The target is the DNA repair protein RadC from Prevotellaceae.

Target sequence: MQNLTITDWAAEDRPRERLERLGPEALSNAELLAILIGSGTPEMSAVELMKVVLASCHNNLNSLGKLTVKDLERFKGIGPAKAVTILAACELGRRRAREKAEEREDFRSAAAVYNYMHPRLQDLDVEEFHILLMNQHFKLIKEVRISHGGITETAVDIRVIMRETLLNNATVMAACHNHPSGNTSPSRQDDKLTERIRKACEIMRVYFLDHVIITDGAYYSYREQGRL

Starting minibinder sequence: MSASSYDSPAARAFERELERLFRRYKRSGDGEALVREVEEAVRRNAGNPDWKDILADVLVDYMFSPDMDPELIRRLRRFIKQ

Structure prediction before any mutation:
């Protein structure tokens, strides 16, 4: 039995024709990706193929964006060109989210910190620790990457954090780092680091807003959990 | 202990001056004198482009000393905000 290609479908069912008629918001993620890759296999339509790929990512676009070309090529019917196309689309999505986050006027909550930092951290395969330095109106003065590749006391230098805070005249600070593993739970090291930063902020009369741990589509907030 | 990374003679002189003022304070315990003396030193060095960096370095070092006084940190930080 031969599978139907998308061109064999009724026009009203074809992803490109649906997009033109109904707009992009009416299409599923699999339909949008199918438009981008253009074709499936003799066994699966492009939509069916993208459903399989998305299912392997638990239907999470952030997880899809973390895959490599080699990861994607493991799917039958996805060669180098289709894999590159998928990843290029994911990169554009990340850049668009970053531009929206940069339009934000203040940072008053864990959600605001997450929305700003998630596009910047979501596809990293190592931990990075960042601070957000803000004024008394919770407007961003400066975002500073403190470490790349770990959050140990050696990698996250409290002296550097305090120096940046003083020099930028910050009155509010938030800390943020990612867990590439996907686990939002803070480690014992995260707890110790958080307490050191909280105490230093208290000395300087800087409001320590939060420490937010970011994963794909979720976060842990020390403040929301009552730990600050 | 702050190692100087500044090339300018004026910057190094200011750094050494601040270090002397903090050493004097450590012996005397006179925080009012320290605040007054640091303010005067900052005024004399306002033309030095590195003066805020130098003061911040010295304050961070003091913040991690065993004899750190939080109120003193808060008073001295105000000079950086000027």
């Amino acid at each position: 039995m031969q599978n139907l290609t998308i061109t064999d479908w009724a026009a009203e069912d074809r992803p490109r024709e649906r997009l033109e008629r109904l707009g992009p918001e009416a299409l599923s993620n699999a339909e949008l990706l199918a438009i981008l890759i253009g074709s499936g296999t003799p066994e699966m339509s492009a939509v069916e193929l993208m459903k399989v790929v998305l299912a392997s990512c638990h239907n999470n676009l952030n997880s899809l964006g973390k895959l490599t070309v080699k990861d994607l090529e493991r799917f039958k019917g996805i060669g180098p060109a289709k894999a590159v196309t998928i990843l290029a689309a994911c990169e554009l999505g990340r850049r668009r989210a970053r531009e929206k986050a940069e339009e934000r006027e203040d940072f008053r909550s864990a959600a605001a910190v997450y929305n700003y930092m998630h596009p910047r951290l979501q596809d990293l395969d190592v931990e990075e620790f960042h601070i957000l330095l803000m004024n008394q109106h919770f407007k961003l003065i400066k975002e500073v990457r403190i470490s790349h590749g770990g959050i140990t006391e050696t990698a996250v230098d409290i002296r550097v954090i305090m120096r940046e805070t003083l020099l930028n005249n910050a009155t509010v600070m938030a800390a943020c780092h990612n867990h590439p593993s996907g686990n939002t739970s803070p480690s014992r090291q995260d707890d110790k680091l958080t307490e050191r930063i909280r105490k230093a902020c208290e000395i300087m009369r800087v409001y320590f807003l939060d420490h937010v741990i970011i994963t794909d589509g979720a976060y842990y907030s020390y403040r929301e959990q009552g730990r600050l | 202990m702050s190692a100087s990374s500044y090339d300018s003679p004026a910057a190094r002189a200011f750094e050494r001056e601040l270090e002397r003022l903090f050493r004097r304070y450590k012996r005397s315990g006179d925080g009012e004198a320290l605040v007054r003396e640091v303010e005067e030193a900052v005024r004399r060095n306002a033309g030095n482009p590195d003066w805020k960096d130098i003061l911040a370095d010295v304050l961070v070092d003091y913040m991690f000393s065993p004899d750190m006084d939080p109120e003193l940190i808060r008073r001295l930080r105000r000079f950086i905000k000027q």

All structures and binding effects described here are computed predictions, and none has been measured in an experiment.

True or false: R74L would boost the binder's predicted affinity for the target. True, it goes up. In the starting design, R74 on the binder's fourth helix lies close to the target's R205, bringing two positive charges together. Leucine has no charge and settles against target M204 and R205. The gain probably comes from trading repulsion for nonpolar contact, since even arginine has a hydrocarbon stem that a leucine can lean on. Although binder K81 loses its contact with target N169, this variant becomes the parent, the design on which the next substitution is made.

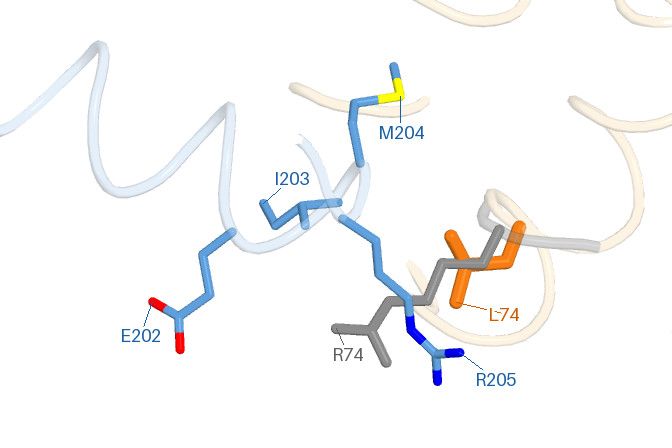
R74L is shown with the old side chain in gray, the new one in orange, and target E202, I203, M204 and R205 in blue. Each close-up shows one of several predicted models, with close polar atoms joined by dashes; a bond that most other predictions lack is treated as absent in the text.

Is the A56V variant predicted to be a stronger or weaker binder than the parent? Stronger. A56, on the binder's third helix, reaches only L167 of the target. Valine keeps that contact and extends to target R163 and L166, while binder K52 also comes to rest against L167. The larger, branched side chain seems to cover nonpolar surface that alanine leaves open. A56V is carried forward.

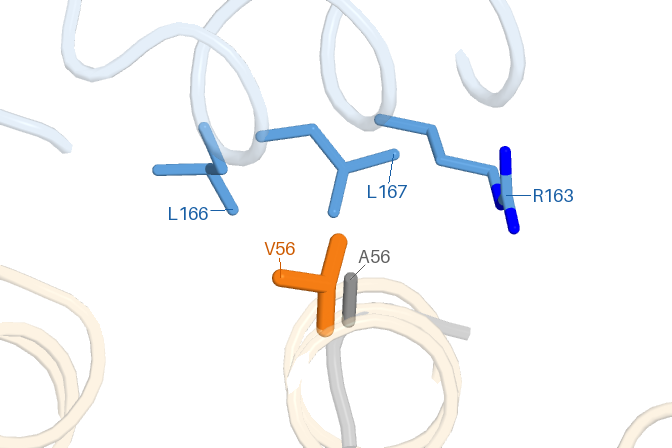
A56V is shown beside target R163, L166 and L167.

Does K52L improve predicted binding, or is it a liability? Neither; it's neutral. K52 on the binder's third helix already lies against target L167, and leucine does the same. Binder I80 gains a contact with target L166, without evident benefit. Lysine's long carbon chain may already supply what packing this spot offers, and the parent keeps K52.

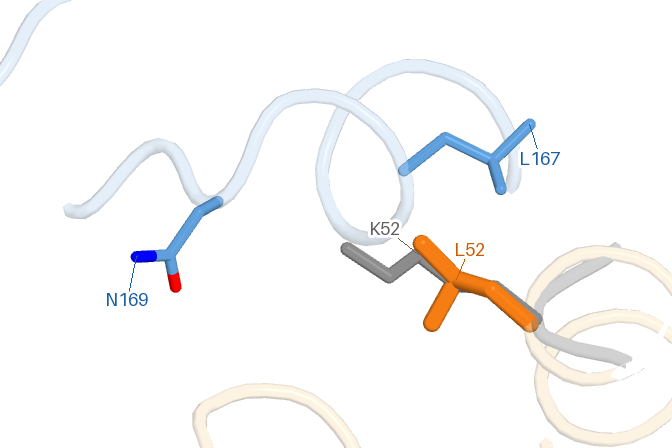
K52L is shown with target L167 and N169.

True or false: I73Y would raise the computed affinity. False; it goes down. I73, on the binder's fourth helix, rests on target M204. Tyrosine keeps that contact, hydrogen bonds to the M204 backbone and reaches target L166, as binder M63 now does too. Elsewhere, however, binder K52, M63 and F64 lose their respective contacts with target L167, A200 and I158. The bulky ring may win its local interactions by unseating the third helix, so a substitution has to be judged across the whole interface. The parent is unchanged.

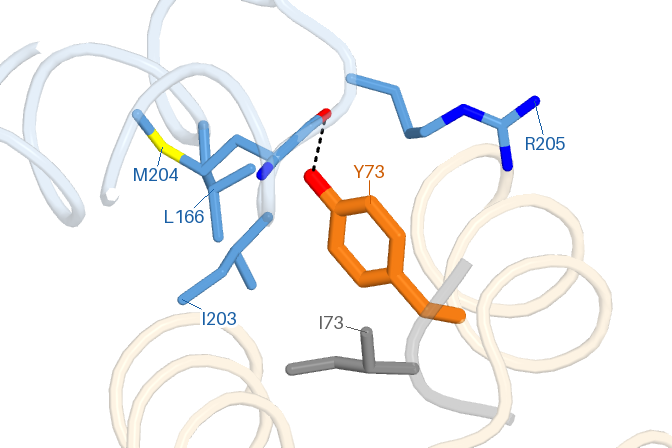
I73Y is shown among target L166, I203, M204 and R205.

Is the E15A/D53E variant expected to bind more strongly or more weakly than the parent? More strongly. Position 15, on the binder's first helix, makes no lasting contact with the target as either residue. On the third helix, D53 forms a salt bridge with target R163, and the longer glutamate preserves it while also lying against the arginine. That extra reach could help, as could alanine's preference for helices, but neither substitution is tested alone, so the credit cannot be assigned. Both pass into the new parent.

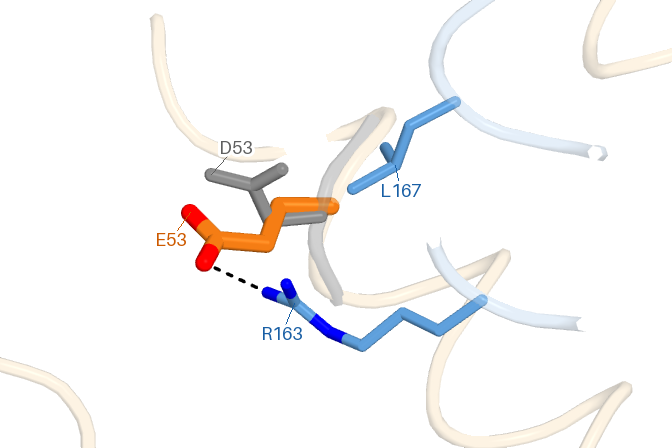
D53E is shown with target R163 and L167.

Does I73V help modelled binding, or is it a liability? It's a liability. Valine is one carbon smaller than isoleucine, and it gives up the contact with target M204 and only grazes I203. Binder L74 also leaves M204, while binder V60 and M63 lose target R163 and A200, respectively. A new salt bridge from binder E71 to target R205 apparently cannot make up for the looser packing. I73 stays.

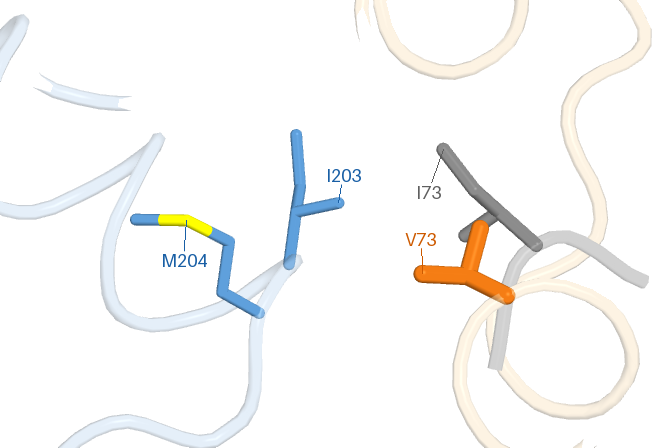
I73V is shown next to target I203 and M204.

True or false: L74W would increase the binder's predicted affinity. False; affinity drops. Binder L74 touches both M204 and R205 of the target, whereas tryptophan touches only R205. Binder I73 loses M204 as well, and binder M63 loses target A200. The large ring plausibly fits too poorly to let its neighbors sit close. The salt bridge between binder E71 and target R205 appears again, and again does not rescue the variant, so the parent retains L74.

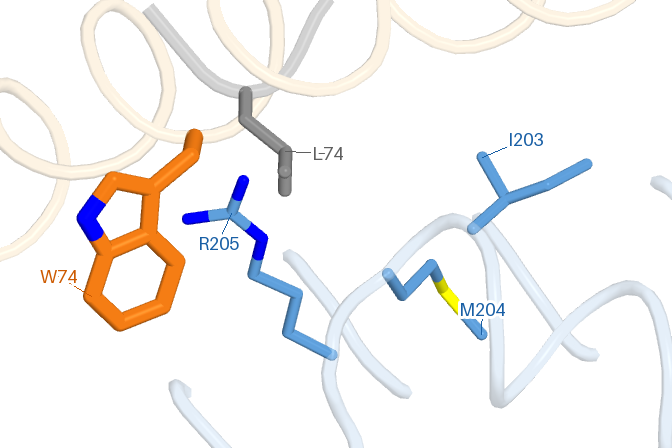
L74W is shown with target I203, M204 and R205.

Is the K52E variant a stronger or weaker binder than the parent in the prediction? Weaker. In this parent, binder K52 only brushes target L167 and N169, and glutamate brushes L167 alone. Such faint contacts do not explain the result. One possibility is that another negative charge is unfavorable beside the binder's own E53. The substitution is dropped.

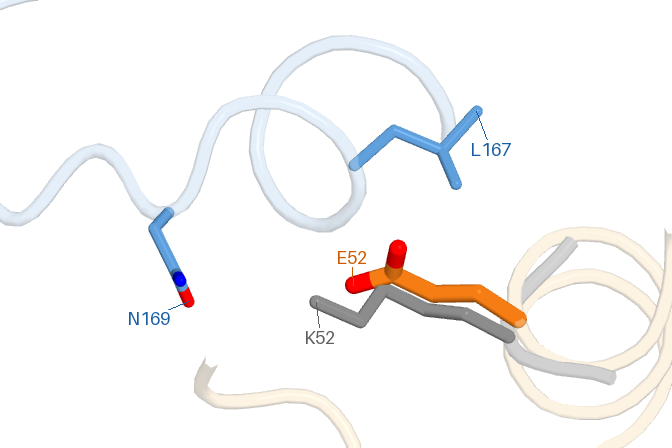
K52E is shown near target L167 and N169.

Does I73E improve computed binding, or does it hurt? It hurts, and badly. Where binder I73 rests on target M204, glutamate finds no stable partner. Binder V60, M63 and M68 also lose their respective contacts with target R163, A200 and I203, although M63 gains target L166 and binder R77 moves against M204. A carboxylate is costly to strip of water and place on a nonpolar surface, which probably explains why it suits this patch so poorly. The parent keeps its isoleucine.

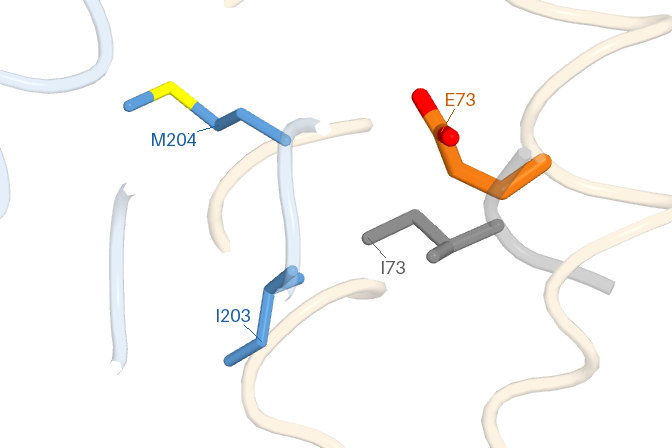
I73E is shown with target I203 and M204.

True or false: K52N would boost the modelled affinity. True, it rises. Asparagine at binder position 52 merely skims target L167, much as lysine skims L167 and N169. The new contacts are near the binder's C terminus, where I80 meets target L166 and K81 makes a backbone hydrogen bond to target N169. The benefit may therefore be indirect, through a small change in how the binder sits. The I80 contact also appears in the neutral K52L step, so it is unlikely to be the whole explanation. K52N joins the parent.

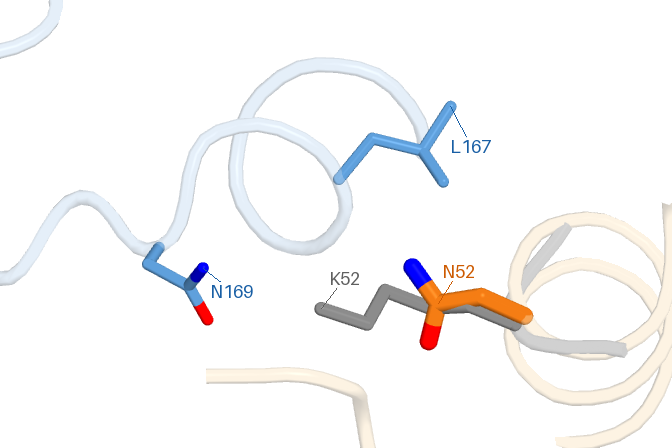
K52N is shown beside target L167 and N169.

Is the G29R variant predicted to bind more strongly or more weakly than the parent? Neither; it is about on par. Position 29 lies in a binder loop, and neither glycine nor arginine holds a contact with the target from there. The loop seems to tolerate a large charged side chain but gives it nothing to bind. G29 remains.

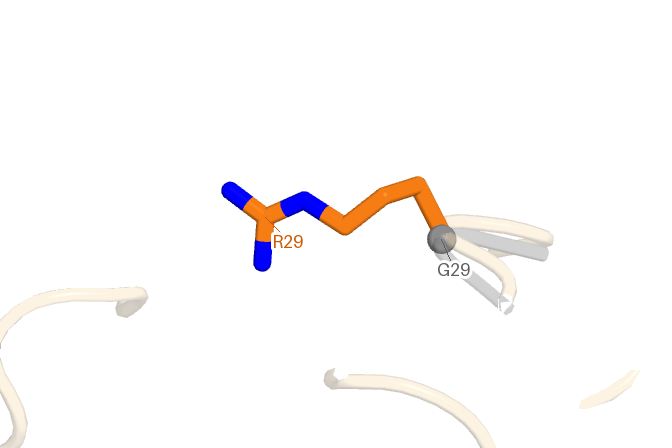
G29R is shown with no target residue near enough to be drawn.

Is V60T an improvement to predicted binding, or a liability? It's a severe liability. V60, on the binder's third helix, nestles among target R159, M162 and R163, while threonine retains only R159. The two side chains have nearly the same shape, but threonine carries a hydroxyl in place of a methyl group. A site lined by methionine and arginine stems probably offers that hydroxyl little in return for the water it gives up. The parent keeps V60.

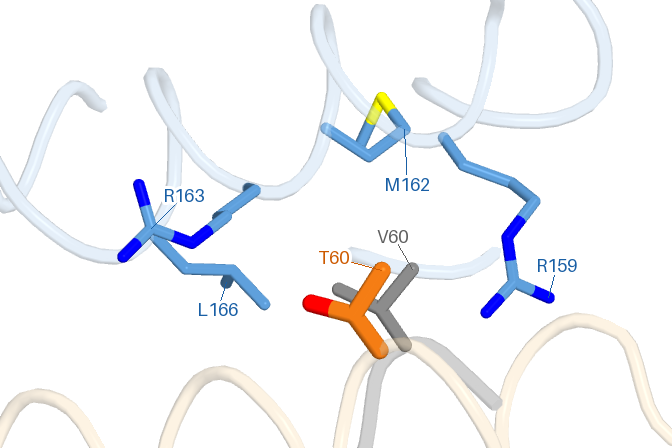
V60T is shown among target R159, M162, R163 and L166.

True or false: D57Q would lift the expected affinity. False; it stays about level. D57 on the binder's third helix forms a salt bridge with target R163, and the neutral glutamine makes only glancing contact with it. Losing the bridge costs little, perhaps because binder E53 still pairs with the same arginine. With no gain, D57Q is not carried forward.

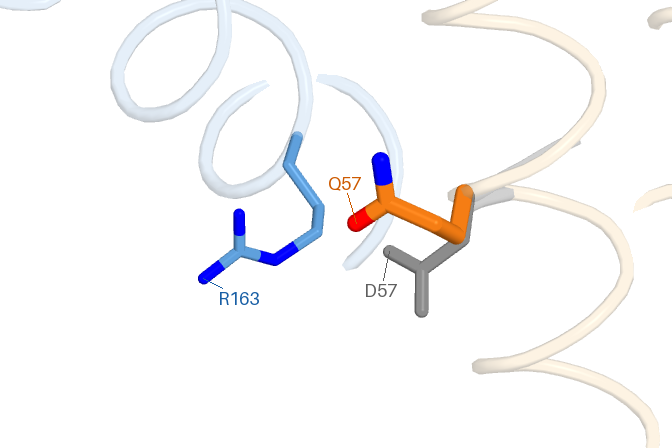
D57Q is shown with target R163.

Does the V60Y variant come out as a stronger or weaker predicted binder than the parent? Far weaker. Valine at binder position 60 fits against target R159, M162 and R163, but with tyrosine the binder cannot be placed reliably on the target, so no new contacts can be described. The likeliest reading is that the ring is too big for the space. Together with V60T, this suggests that the site needs a side chain that is both compact and nonpolar. V60 stays.

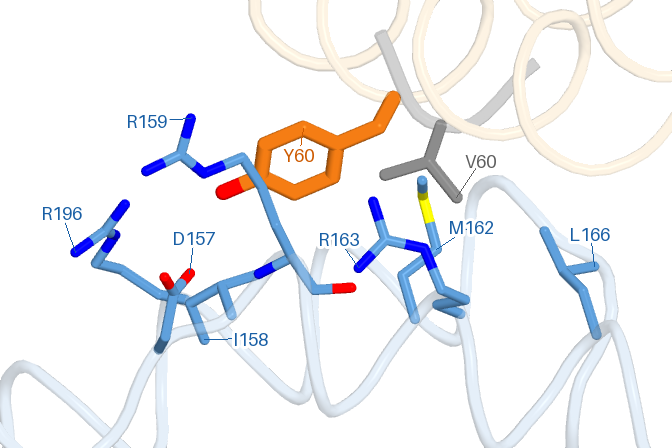
V60Y is shown with target D157, I158, R159, M162, R163, L166 and R196.

Does I73T improve modelled binding, or is it a liability? Neither; it makes little difference. Threonine keeps isoleucine's contact with target M204 and adds I203, and binder L59 now reaches M204 too. Position 73 thus accepts some polarity, apparently provided that contact with M204 and the surrounding packing both survive. The contacts do not reveal why threonine manages this when the similarly sized valine does not. The parent stays as it is.

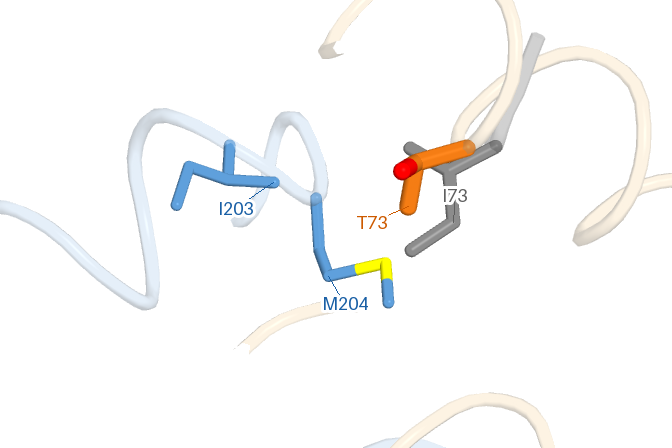
I73T is shown beside target I203 and M204.

True or false: F64L would boost the computed affinity. False; it holds roughly steady. F64 on the binder's third helix covers target I158, R159 and M162. Leucine keeps I158 and R159 but not M162, and binder V60 loses its contact with target R163. A sizeable nonpolar side chain seems to be enough here, even without an aromatic ring. F64 is retained.

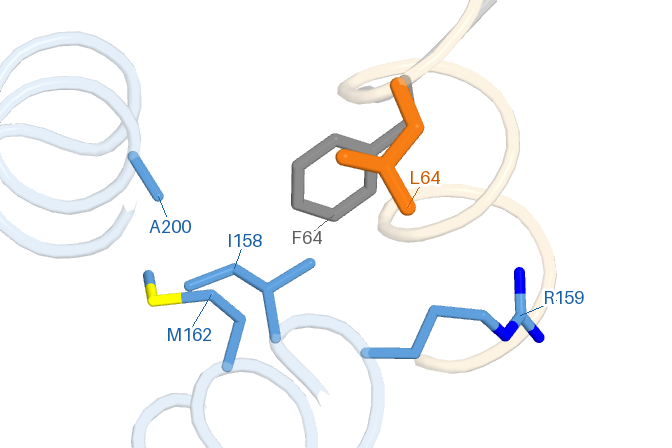
F64L is shown with target I158, R159, M162 and A200.

The best design overall is the parent established at the K52N step, carrying E15A/K52N/D53E/A56V/R74L. It is predicted to bind far better than the starting design, and its interface is modelled with confidence.

Final sequence: MSASSYDSPAARAFARELERLFRRYKRSGDGEALVREVEEAVRRNAGNPDWNEILVDVLVDYMFSPDMDPELILRLRRFIKQ

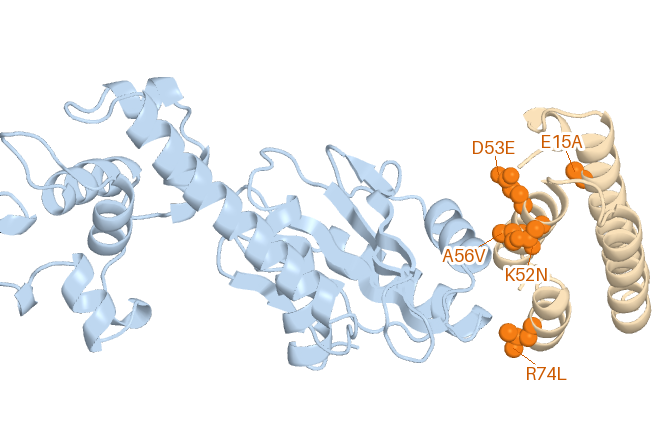
The whole final complex is shown with the target in pale blue, the binder in pale orange, and the side chains that differ from the start as orange spheres.

The predictions favor a binder that covers the target's nonpolar surface, formed by I158, M162, L166, L167, A200, I203 and M204, with closely fitting side chains. On the binder's third helix, that means valine over alanine at 56 and a compact nonpolar valine at 60, where both threonine and tyrosine are very costly. Position 64 takes phenylalanine or leucine. Binder M63 spans target M162, A200, I203 and M204, with binder M68 also on I203. Neither methionine is substituted, but every step that loses the contact between M63 and target A200 fares worse.

On the binder's fourth helix, the predictions favor holding target M204 with isoleucine or threonine at 73 and leucine at 74. Further along, binder R77 and I80 lie against target L166, R77 hydrogen bonds to the M204 backbone, and binder K81 makes a backbone hydrogen bond to target N169, though none of these is tested directly. Acidic residues on the third helix meet the target's arginines: binder D61 pairs with R159, and binder E53 and D57 with R163, the D57 bridge appearing dispensable. At binder position 52, asparagine does best of the residues tried.

For predicted binding, the things to avoid in the binder are added polarity or bulk at 60, arginine or tryptophan at 74, glutamate at 52, and valine, tyrosine or above all glutamate at 73. A new hydrogen bond or salt bridge is a poor trade on this target when it comes at the expense of the nonpolar packing around it.